A binder for this site on a glutaredoxin family protein from Vibrionales has to satisfy mixed chemistry. Aromatic and aliphatic side chains need to be shielded from water, while the acidic groups and backbone around them need polar partners or continued access to solvent.

Target sequence: MLITLYSTEGCHLCEQAYSLLVEAGVQEHVQVIDIAFDDVLFSRYGVTIPVVSTQPVTSTSSEACSVTACSVTADTVSDESTHSISELGWPFDSADLAAWLKNNGFN

Starting design, an 82-residue minibinder: SNSSEEEAEDRKLEEIERVAEAVAERWLKEQPDDYEGLRKMMEKVKAMLRRRKNPKAREVIEKIDELLEELKEKFEEAKRRQ

The two are predicted to dock like this:
């Protein structure tokens, strides 16, 4: 199961959020995305970064697909129904993150 | 008549401008010691806008530059109070 951290370089709050993900032991599942490179992501997440999500915005992640990325993209869509509101925005602490992870199947 | 795609682009560019303003205000409030991080982020946003052909994008770039300059003193004051 993939966790996406919407962030940008130089963001201290984003660094804190990543540290919480490491403390929770889920760093192997984390993909970090810099929102400043994409106008859709910047508009959606710019004010709220850092944001963690279990389902990345697919329209922006389908770039440069030659071999491996296409297969991985297909695997990330295991349940089409509302994998619902699986975004946790700052501020959050380790307890908030742990609860969010539990609610999204990271027991 | 008018291109609906150009109108959608203008609305998107206006949204980017409003988001940039909101981002800067939040950054000042929550990370007042990190003006440089805000500047780096806005440089990336401006680079993205420069790839646009719509003249509105250049207006948004200018607004971002003005915003950064106006907030520079506020960041310095906030840093000194810490």
């Amino acid at each position: 199961m993939l966790i996406t951290l919407y962030s940008t370089e130089g963001c201290h709050l984003c660094e804190q959020a990543y540290s919480l993900l490491v403390e929770a032991g889920v760093q192997e599942h984390v993909q970090v995305i810099d929102i400043a490179f994409d106008d859709v992501l910047f508009s959606r997440y710019g004010v709220t970064i850092p944001v963690v999500s279990t389902q990345p915005v697919t329209s922006t992640s389908s770039e440069a697909c030659s071999v491996t990325a296409c297969s991985v993209t297909a695997d990330t869509v295991s349940d089409e129904s509302t994998h619902s509101i699986s975004e946790l925005g700052w501020p959050f602490d380790s307890a908030d993150l742990a609860a969010w992870l539990k609610n999204n199947g990271f027991n | 008549s008018n291109s609906s795609e150009e109108e959608a682009e203008d609305r998107k560019l206006e949204e980017i401008e409003r988001v940039a303003e909101a981002v800067a205000e939040r950054w000042l409030k929550e990370q007042p010691d990190d003006y440089e991080g805000l500047r780096k982020m806005m440089e990336k946003v401006k680079a993205m806008l420069r790839r646009r052909k719509n003249p509105k994008a250049r207006e948004v770039i200018e607004k971002i530059d003005e915003l950064l300059e106006e907030l520079k003193e506020k960041f310095e004051e906030a840093k000194r109070r810490q």

All structures and binding outcomes here come from computation, and none is measured.

The binder's first helix lies across the target's Phe42 and Val47, the following loop meets the target's His12 and Leu13, and the second helix reaches the target's Glu9, Asp34 and Asp39. Mutations are always in the binder. Each candidate is built from, and compared with, the template, meaning the best design so far.

## Candidate 1

Val23Ala shortens a first-helix residue that touches the target's Phe42, Gly46 and Val47. Asp34Asn neutralizes a loop residue hydrogen-bonded to the target's His12. In the prediction, the pair seems to help binding, and it becomes the template.

Ala23 keeps only the target's Val47, while the binder's Val19 now reaches the target's Gly46. Asn34 still rests against the target's His12 but hydrogen-bonds to the backbone of Gly10. A smaller side chain may let the helix settle, or the amide may supply a donor that aspartate lacks.

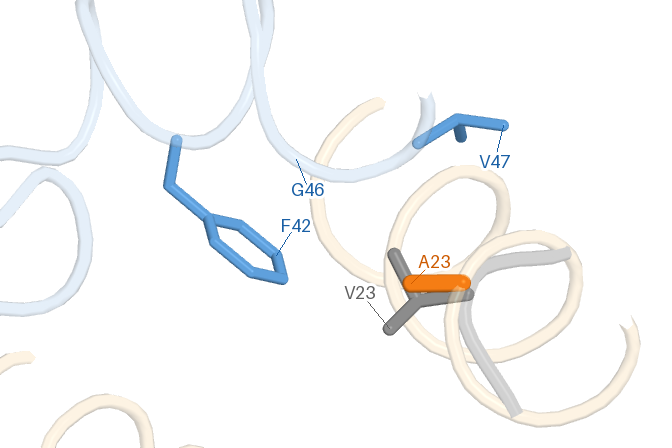
Val23Ala beside the target's Phe42, Gly46 and Val47, with the old side chain gray, the new one orange and target residues blue. The close-ups each come from a single predicted structure, whose polar contacts are dashed; a bond that most other predictions lack is treated as absent in the text.

## Candidate 2

Val19Tyr and Ala22Tyr put rings where small first-helix residues meet the target's Phe42, Ser43, Gly46 and Val47. Lys44His replaces a second-helix lysine that forms salt bridges with the target's Glu9 and Asp34. Introduce these and you get a steep decline in predicted binding.

No reliable pose emerges. The tyrosines may crowd a close fit, and histidine, short and mostly neutral, is a poor substitute for lysine.

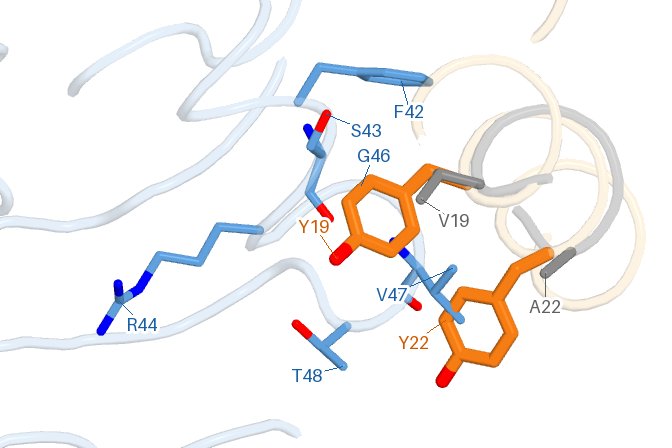
Val19Tyr and Ala22Tyr, overlaid on the template's pose, near the target's Phe42, Ser43, Gly46 and Val47.

## Candidate 3

Ile16Phe enlarges a first-helix residue touching the target's Asp39 and Phe42, and Arg52Leu removes a loop's salt bridge to that same Asp39. For this binder, the modelled association is disfavored relative to the template.

The pose changes: Phe16 meets the target's Phe42, Gly46 and Val47, and Leu52 finds no lasting partner. The ring may not fit where isoleucine did, though the lost charge could also matter.

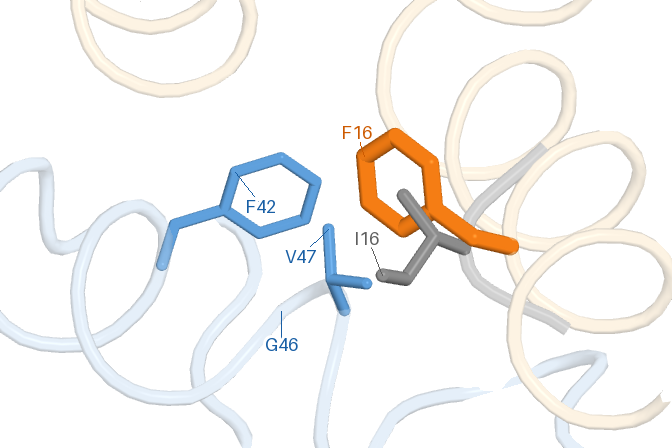
Ile16Phe near the target's Phe42, Gly46 and Val47, with the template overlaid on the candidate's pose.

## Candidate 4

Glu30Ile makes a first-helix residue lying against the target's Leu13 nonpolar, and Arg52Asn gives up the salt bridge to the target's Asp39. This variant is predicted to bind about as tightly as the template, which stays in place.

Ile30 still touches the target's Leu13, while Asn52 makes no steady contact. Either the bridge contributes little, or a better nonpolar match offsets its loss.

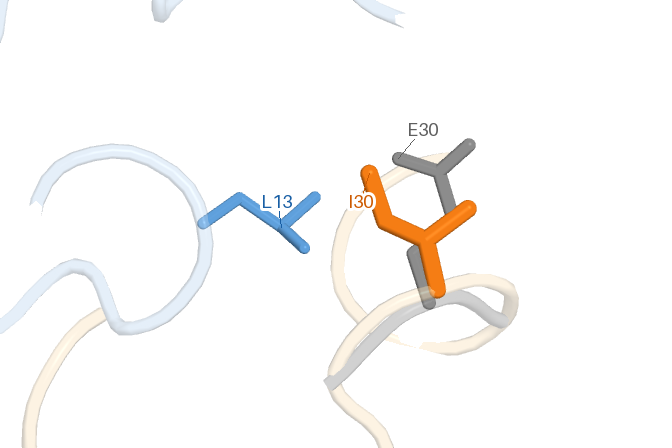
Glu30Ile beside the target's Leu13.

## Candidate 5

Met41Glu puts a charge where the second helix touches the target's Thr8 and Phe42. Lys44Arg alters the partner of the target's Glu9 and Asp34. Given both, the model expects greatly diminished binding.

The complex cannot be placed with confidence. Burying a carboxylate against phenylalanine is probably costly, and arginine, although still positive, may not fit lysine's space.

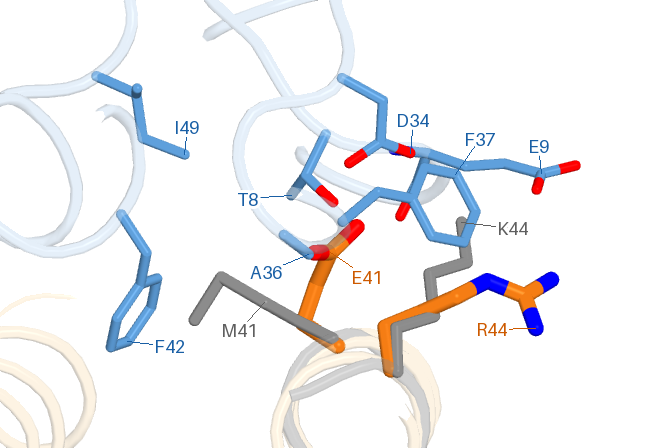
Met41Glu and Lys44Arg, overlaid on the template's pose, near the target's Thr8, Glu9, Asp34 and Phe42.

## Candidate 6

Lys12Leu removes a first-helix salt bridge to the target's Asp39. Ala23Val restores the original residue beside the target's Val47, and Leu71Met changes a third-helix position with no stable target contact. Together they are predicted to destabilize the complex severely.

The pose becomes uncertain. The starting design accommodates Val23, so suspicion leans toward the lost lysine or an effect of Met71 on the fold.

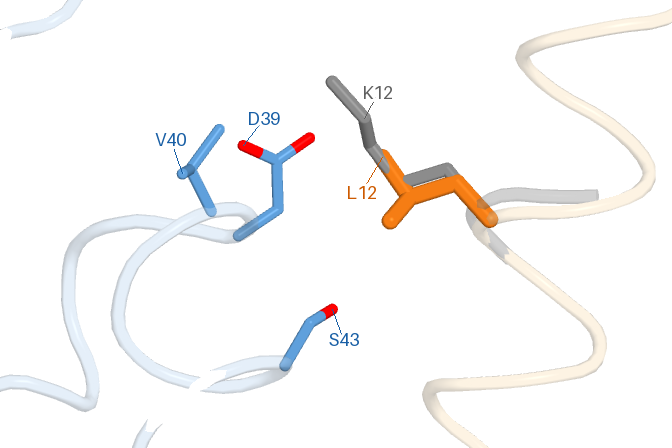
Lys12Leu, overlaid on the template's pose, near the target's Asp39, Val40 and Ser43.

## Candidate 7

Lys12Val removes the bridge to the target's Asp39, and Asn34Asp reverts the loop residue bonded to the target's Gly10 backbone. Gly37Val adds bulk where the second helix grazes the target's Glu9 and Gly10. In the model, the set seems to hurt binding badly.

No dependable arrangement is found. Besides the lost charge and hydrogen-bond donor, valine may need room that position 37 lacks.

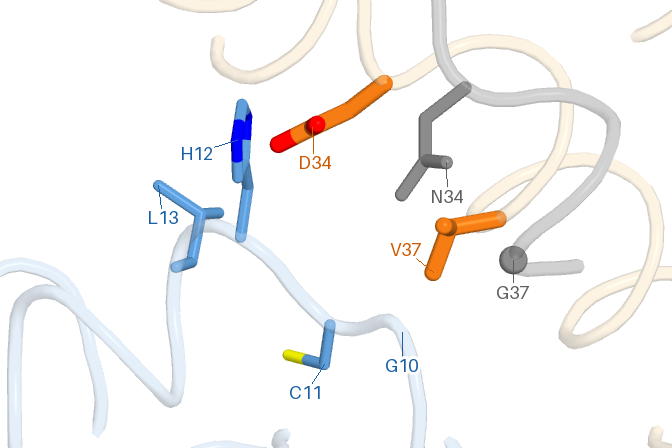
Asn34Asp and Gly37Val near the target's Gly10, Cys11, His12 and Leu13.

## Candidate 8

Glu15Gln neutralizes a first-helix residue that just brushes the target's Ser43. Gln31Asn shortens a loop residue that touches the target's His12 and Leu13 and hydrogen-bonds to the His12 backbone. Make these changes and predicted binding declines.

Gln15 remains peripheral, while Asn31 keeps only a contact with the target's His12, probably being too short for the backbone bond. Elsewhere, the binder's Trp27 reaches the target's Gly10, and its Lys12 parts from the target's Asp39.

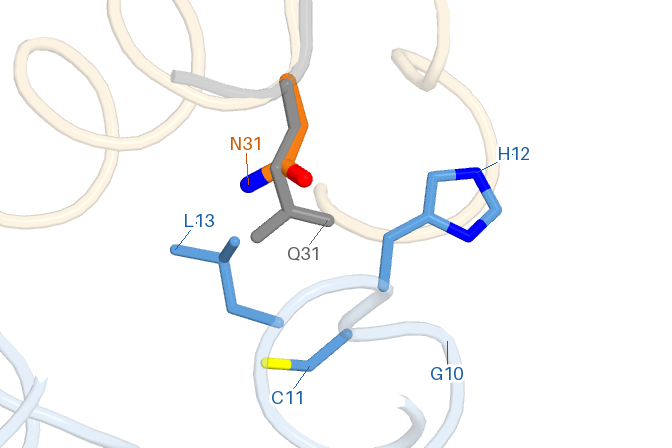
Gln31Asn beside the target's Gly10, Cys11, His12 and Leu13.

## Candidate 9

Ala23Tyr places a large ring at the contact with the target's Val47, and Glu30Ile returns beside the target's Leu13. For the binder carrying both, the computed association is strongly disfavored relative to the template.

There is no trustworthy pose. Because Ile30 is tolerated in candidate 4, tyrosine is the likelier cause, presumably by wedging the helix away from the target.

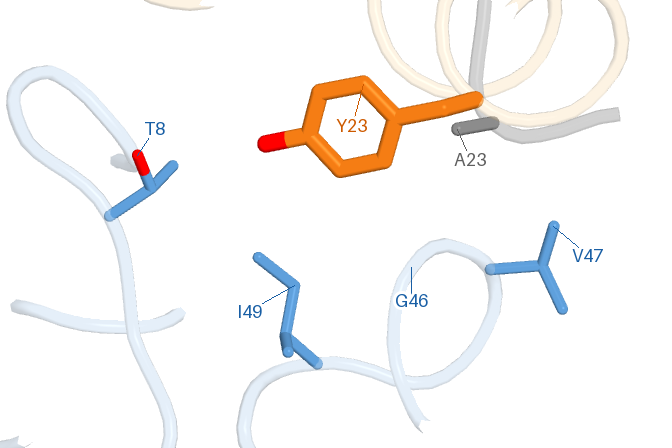
Ala23Tyr near the target's Thr8, Gly46, Val47 and Ile49.

## Candidate 10

Lys12Leu again removes the partner of the target's Asp39, now with Asp33Lys, a charge reversal at a loop position that skims the target's His12. The prediction is that this variant binds far less tightly than the template.

Its placement is unresolved. Every nonpolar replacement of the binder's Lys12 has fared poorly, suggesting that the nearby acid prefers a polar neighbor, but each came with other mutations.

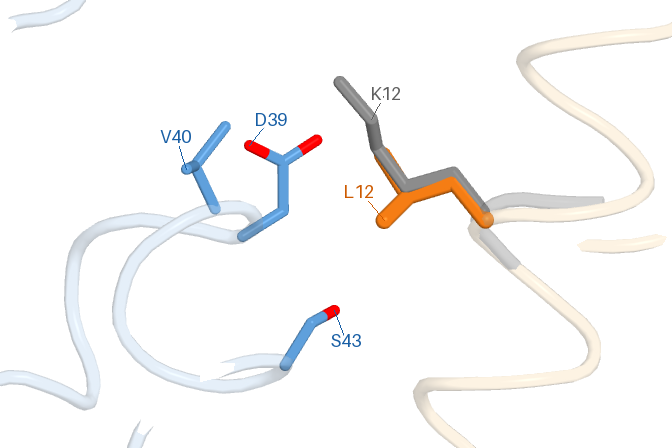
Lys12Leu, overlaid on the template's pose, beside the target's Asp39, Val40 and Ser43.

## Candidate 11

Glu30Leu offers another nonpolar side chain to the target's Leu13. Tyr35Pro changes the start of the second helix, which has no consistent target contact. Given these, the model expects improved binding, and this becomes the template.

Leu30 rests against the target's Leu13, a natural hydrophobic match, and leucine suits helices better than isoleucine does. Pro35 stays off the interface but may stiffen the helix's first turn, so either could be responsible. The gain comes even though the binder's Lys12 loses its salt bridge and its Arg26 loses a hydrogen bond to the target's Thr48 backbone.

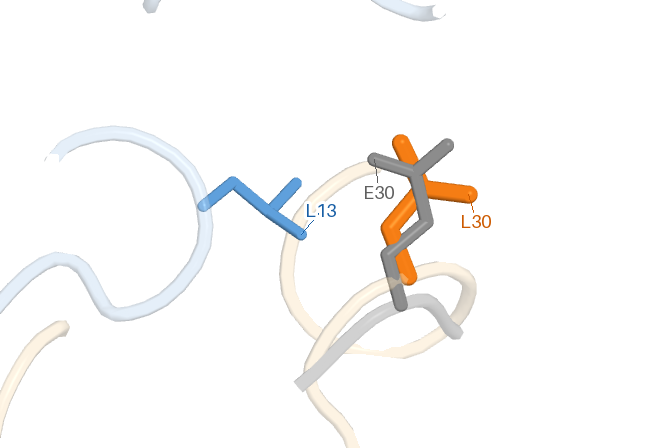
Glu30Leu beside the target's Leu13.

## Candidate 12

Val19Met lengthens the residue touching the target's Phe42, Ser43 and Gly46. Lys44Met removes an amine that now bonds to the target's Thr8 and Asp34. The predicted outcome is a greatly destabilized complex.

No well-defined pose remains. Methionine approximates lysine's shape without its charge, which points to the amine's importance, although Met19 may also be too long.

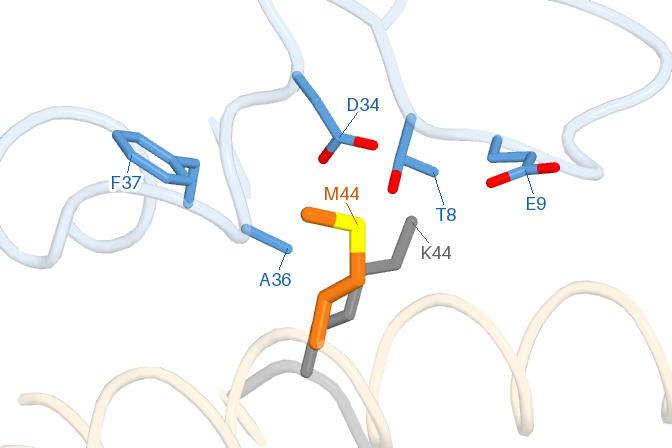
Lys44Met near the target's Thr8, Glu9, Asp34, Ala36 and Phe37.

## Candidate 13

Asp10Val and Glu17Leu replace first-helix acids that have no steady target partner. Glu15Arg reverses the charge next to the target's Ser43. The trio seems to help predicted binding and is carried forward as the template.

Arg15 touches the target's Ser43, Val10 and Leu17 remain outside the interface, and the binder's Gln31 picks up contact with the target's His12. These contacts explain little. Shedding negative charge may ease the approach to an acidic surface.

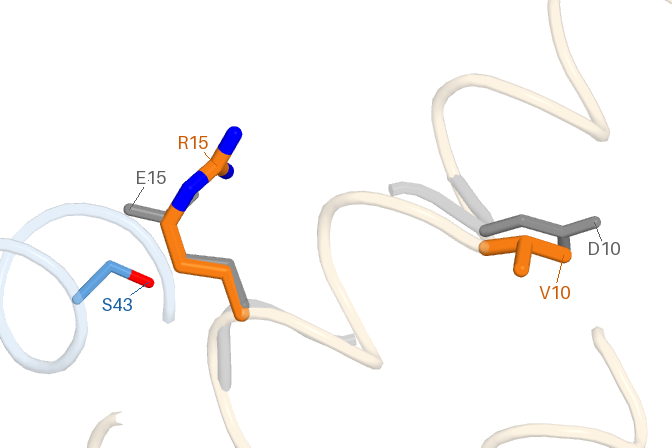
Glu15Arg and Asp10Val, with the target's Ser43.

## Candidate 14

Ala20Met enlarges a first-helix contact with the target's Phe42. Val45Asn makes a second-helix contact with the target's Ala36 and Phe42 polar, and Lys44Ile removes the amine serving the target's Thr8, Glu9 and Asp34. Introduce all three and modelled binding drops sharply.

The model settles on no clear pose. Crowding, a buried amide and unpartnered acids are all plausible causes.

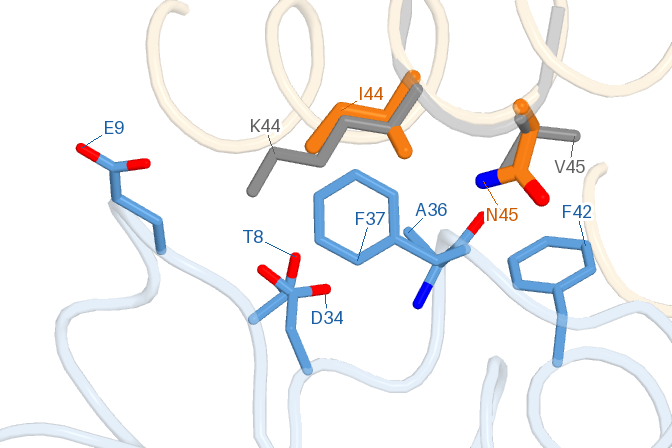
Lys44Ile and Val45Asn, overlaid on the template's pose, near the target's Glu9, Asp34, Ala36 and Phe42.

## Candidate 15

Ile16Val trims a side chain lying against the target's Phe42, and Leu30Phe enlarges the one against the target's Leu13. Association is predicted to be heavily disfavored compared with the template.

The binder has no convincing placement. Both mutations preserve nonpolar character, so shape is the probable issue: valine may leave a gap, or phenylalanine may be too bulky.

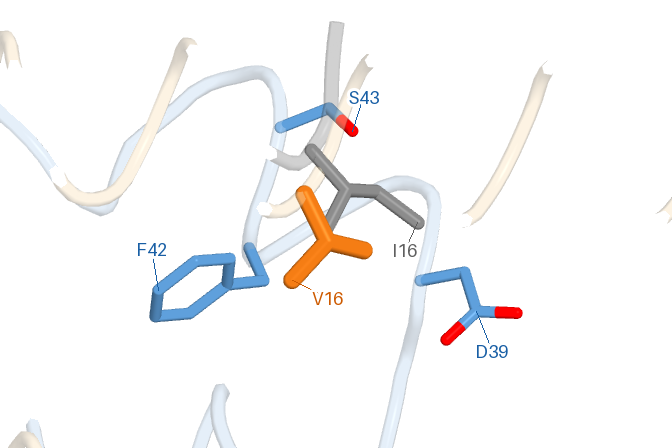
Ile16Val near the target's Asp39, Phe42 and Ser43.

## Candidate 16

Val19Thr adds a hydroxyl beside the target's Phe42, Ser43 and Gly46. Met41Trp puts a large, rigid ring where a flexible chain touches the target's Thr8 and Phe42. This variant is expected to bind much more weakly than the template.

Its pose is unreliable. Threonine matches valine's size but is harder to bury, and tryptophan may overfill methionine's space.

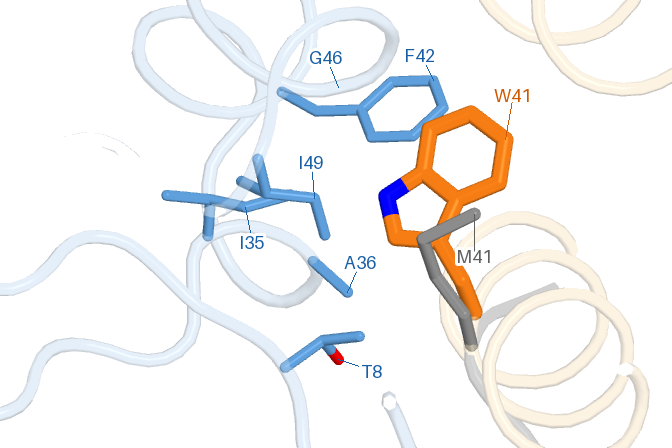
Met41Trp, overlaid on the template's pose, near the target's Thr8, Ile35, Ala36, Phe42 and Ile49.

## Candidate 17

Ala20Lys brings a long, charged chain to the contact with the target's Phe42. Gly37Ala adds a methyl group close to the target's Glu9 and Gly10. With both, the model expects binding to be much diminished.

No credible pose results. As with Met20 and Val37 earlier, the added bulk may have nowhere to go, and lysine could also bury a charge.

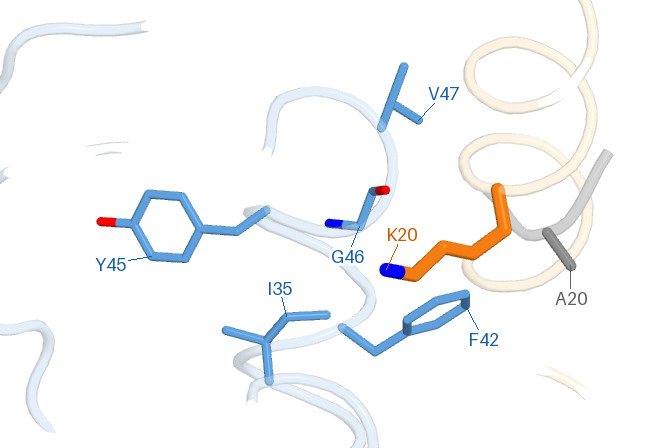
Ala20Lys, overlaid on the template's pose, near the target's Ile35, Phe42, Tyr45, Gly46 and Val47.

## What the predictions favor

The best design is candidate 13, carrying Asp10Val, Glu15Arg, Glu17Leu, Val23Ala, Glu30Leu, Asp34Asn and Tyr35Pro. Its interface is confidently modelled, and it is predicted to bind far better than the starting design.

Final sequence: SNSSEEEAEVRKLERILRVAEAAAERWLKLQPDNPEGLRKMMEKVKAMLRRRKNPKAREVIEKIDELLEELKEKFEEAKRRQ

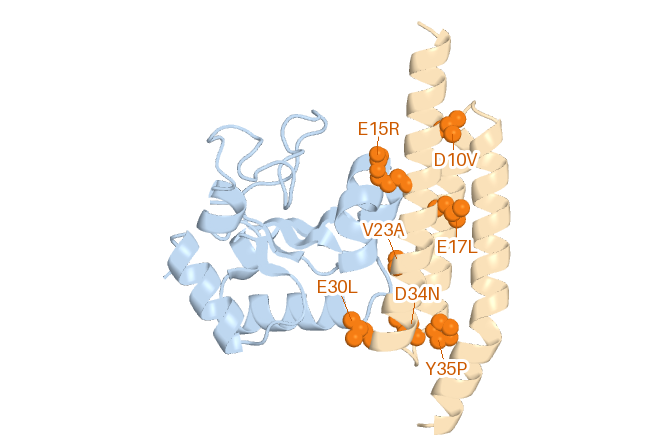
The whole final complex, with the target pale blue, the binder pale orange and side chains that differ from the start as orange spheres.

Every candidate combines mutations, so preferences at single positions are inferences. Around the target's Phe42 and Val47, the predictions favor closely fitted nonpolar side chains: the binder's Ile16, Val19, Met41 and Val45, with small alanines at 20, 22 and 23. The binder's Leu30 suits the target's Leu13. Its Trp27, against the target's Thr8 and Cys11, and Met48, against Phe37 and Asp39, are never varied.

The polar contacts appear to need the right reach and donors. The binder's Lys44 serves the target's Thr8, Glu9 and Asp34, and every candidate replacing it fares far worse. The binder's Gln31 and Asn34 bond to the target's backbone at His12 and Gly10, and its untested Arg26 does so at Val47 and Ile49. The bridge from the binder's Arg52 to the target's Asp39 looks more negotiable, and a less acidic first helix may help.

The predictions argue against aromatic rings or added bulk in the snug nonpolar patch, buried polar groups beside the target's Phe42, and larger residues at the binder's Gly37. They also discourage nonpolar replacements for the binder's Lys12, although its salt bridge is absent from the best design.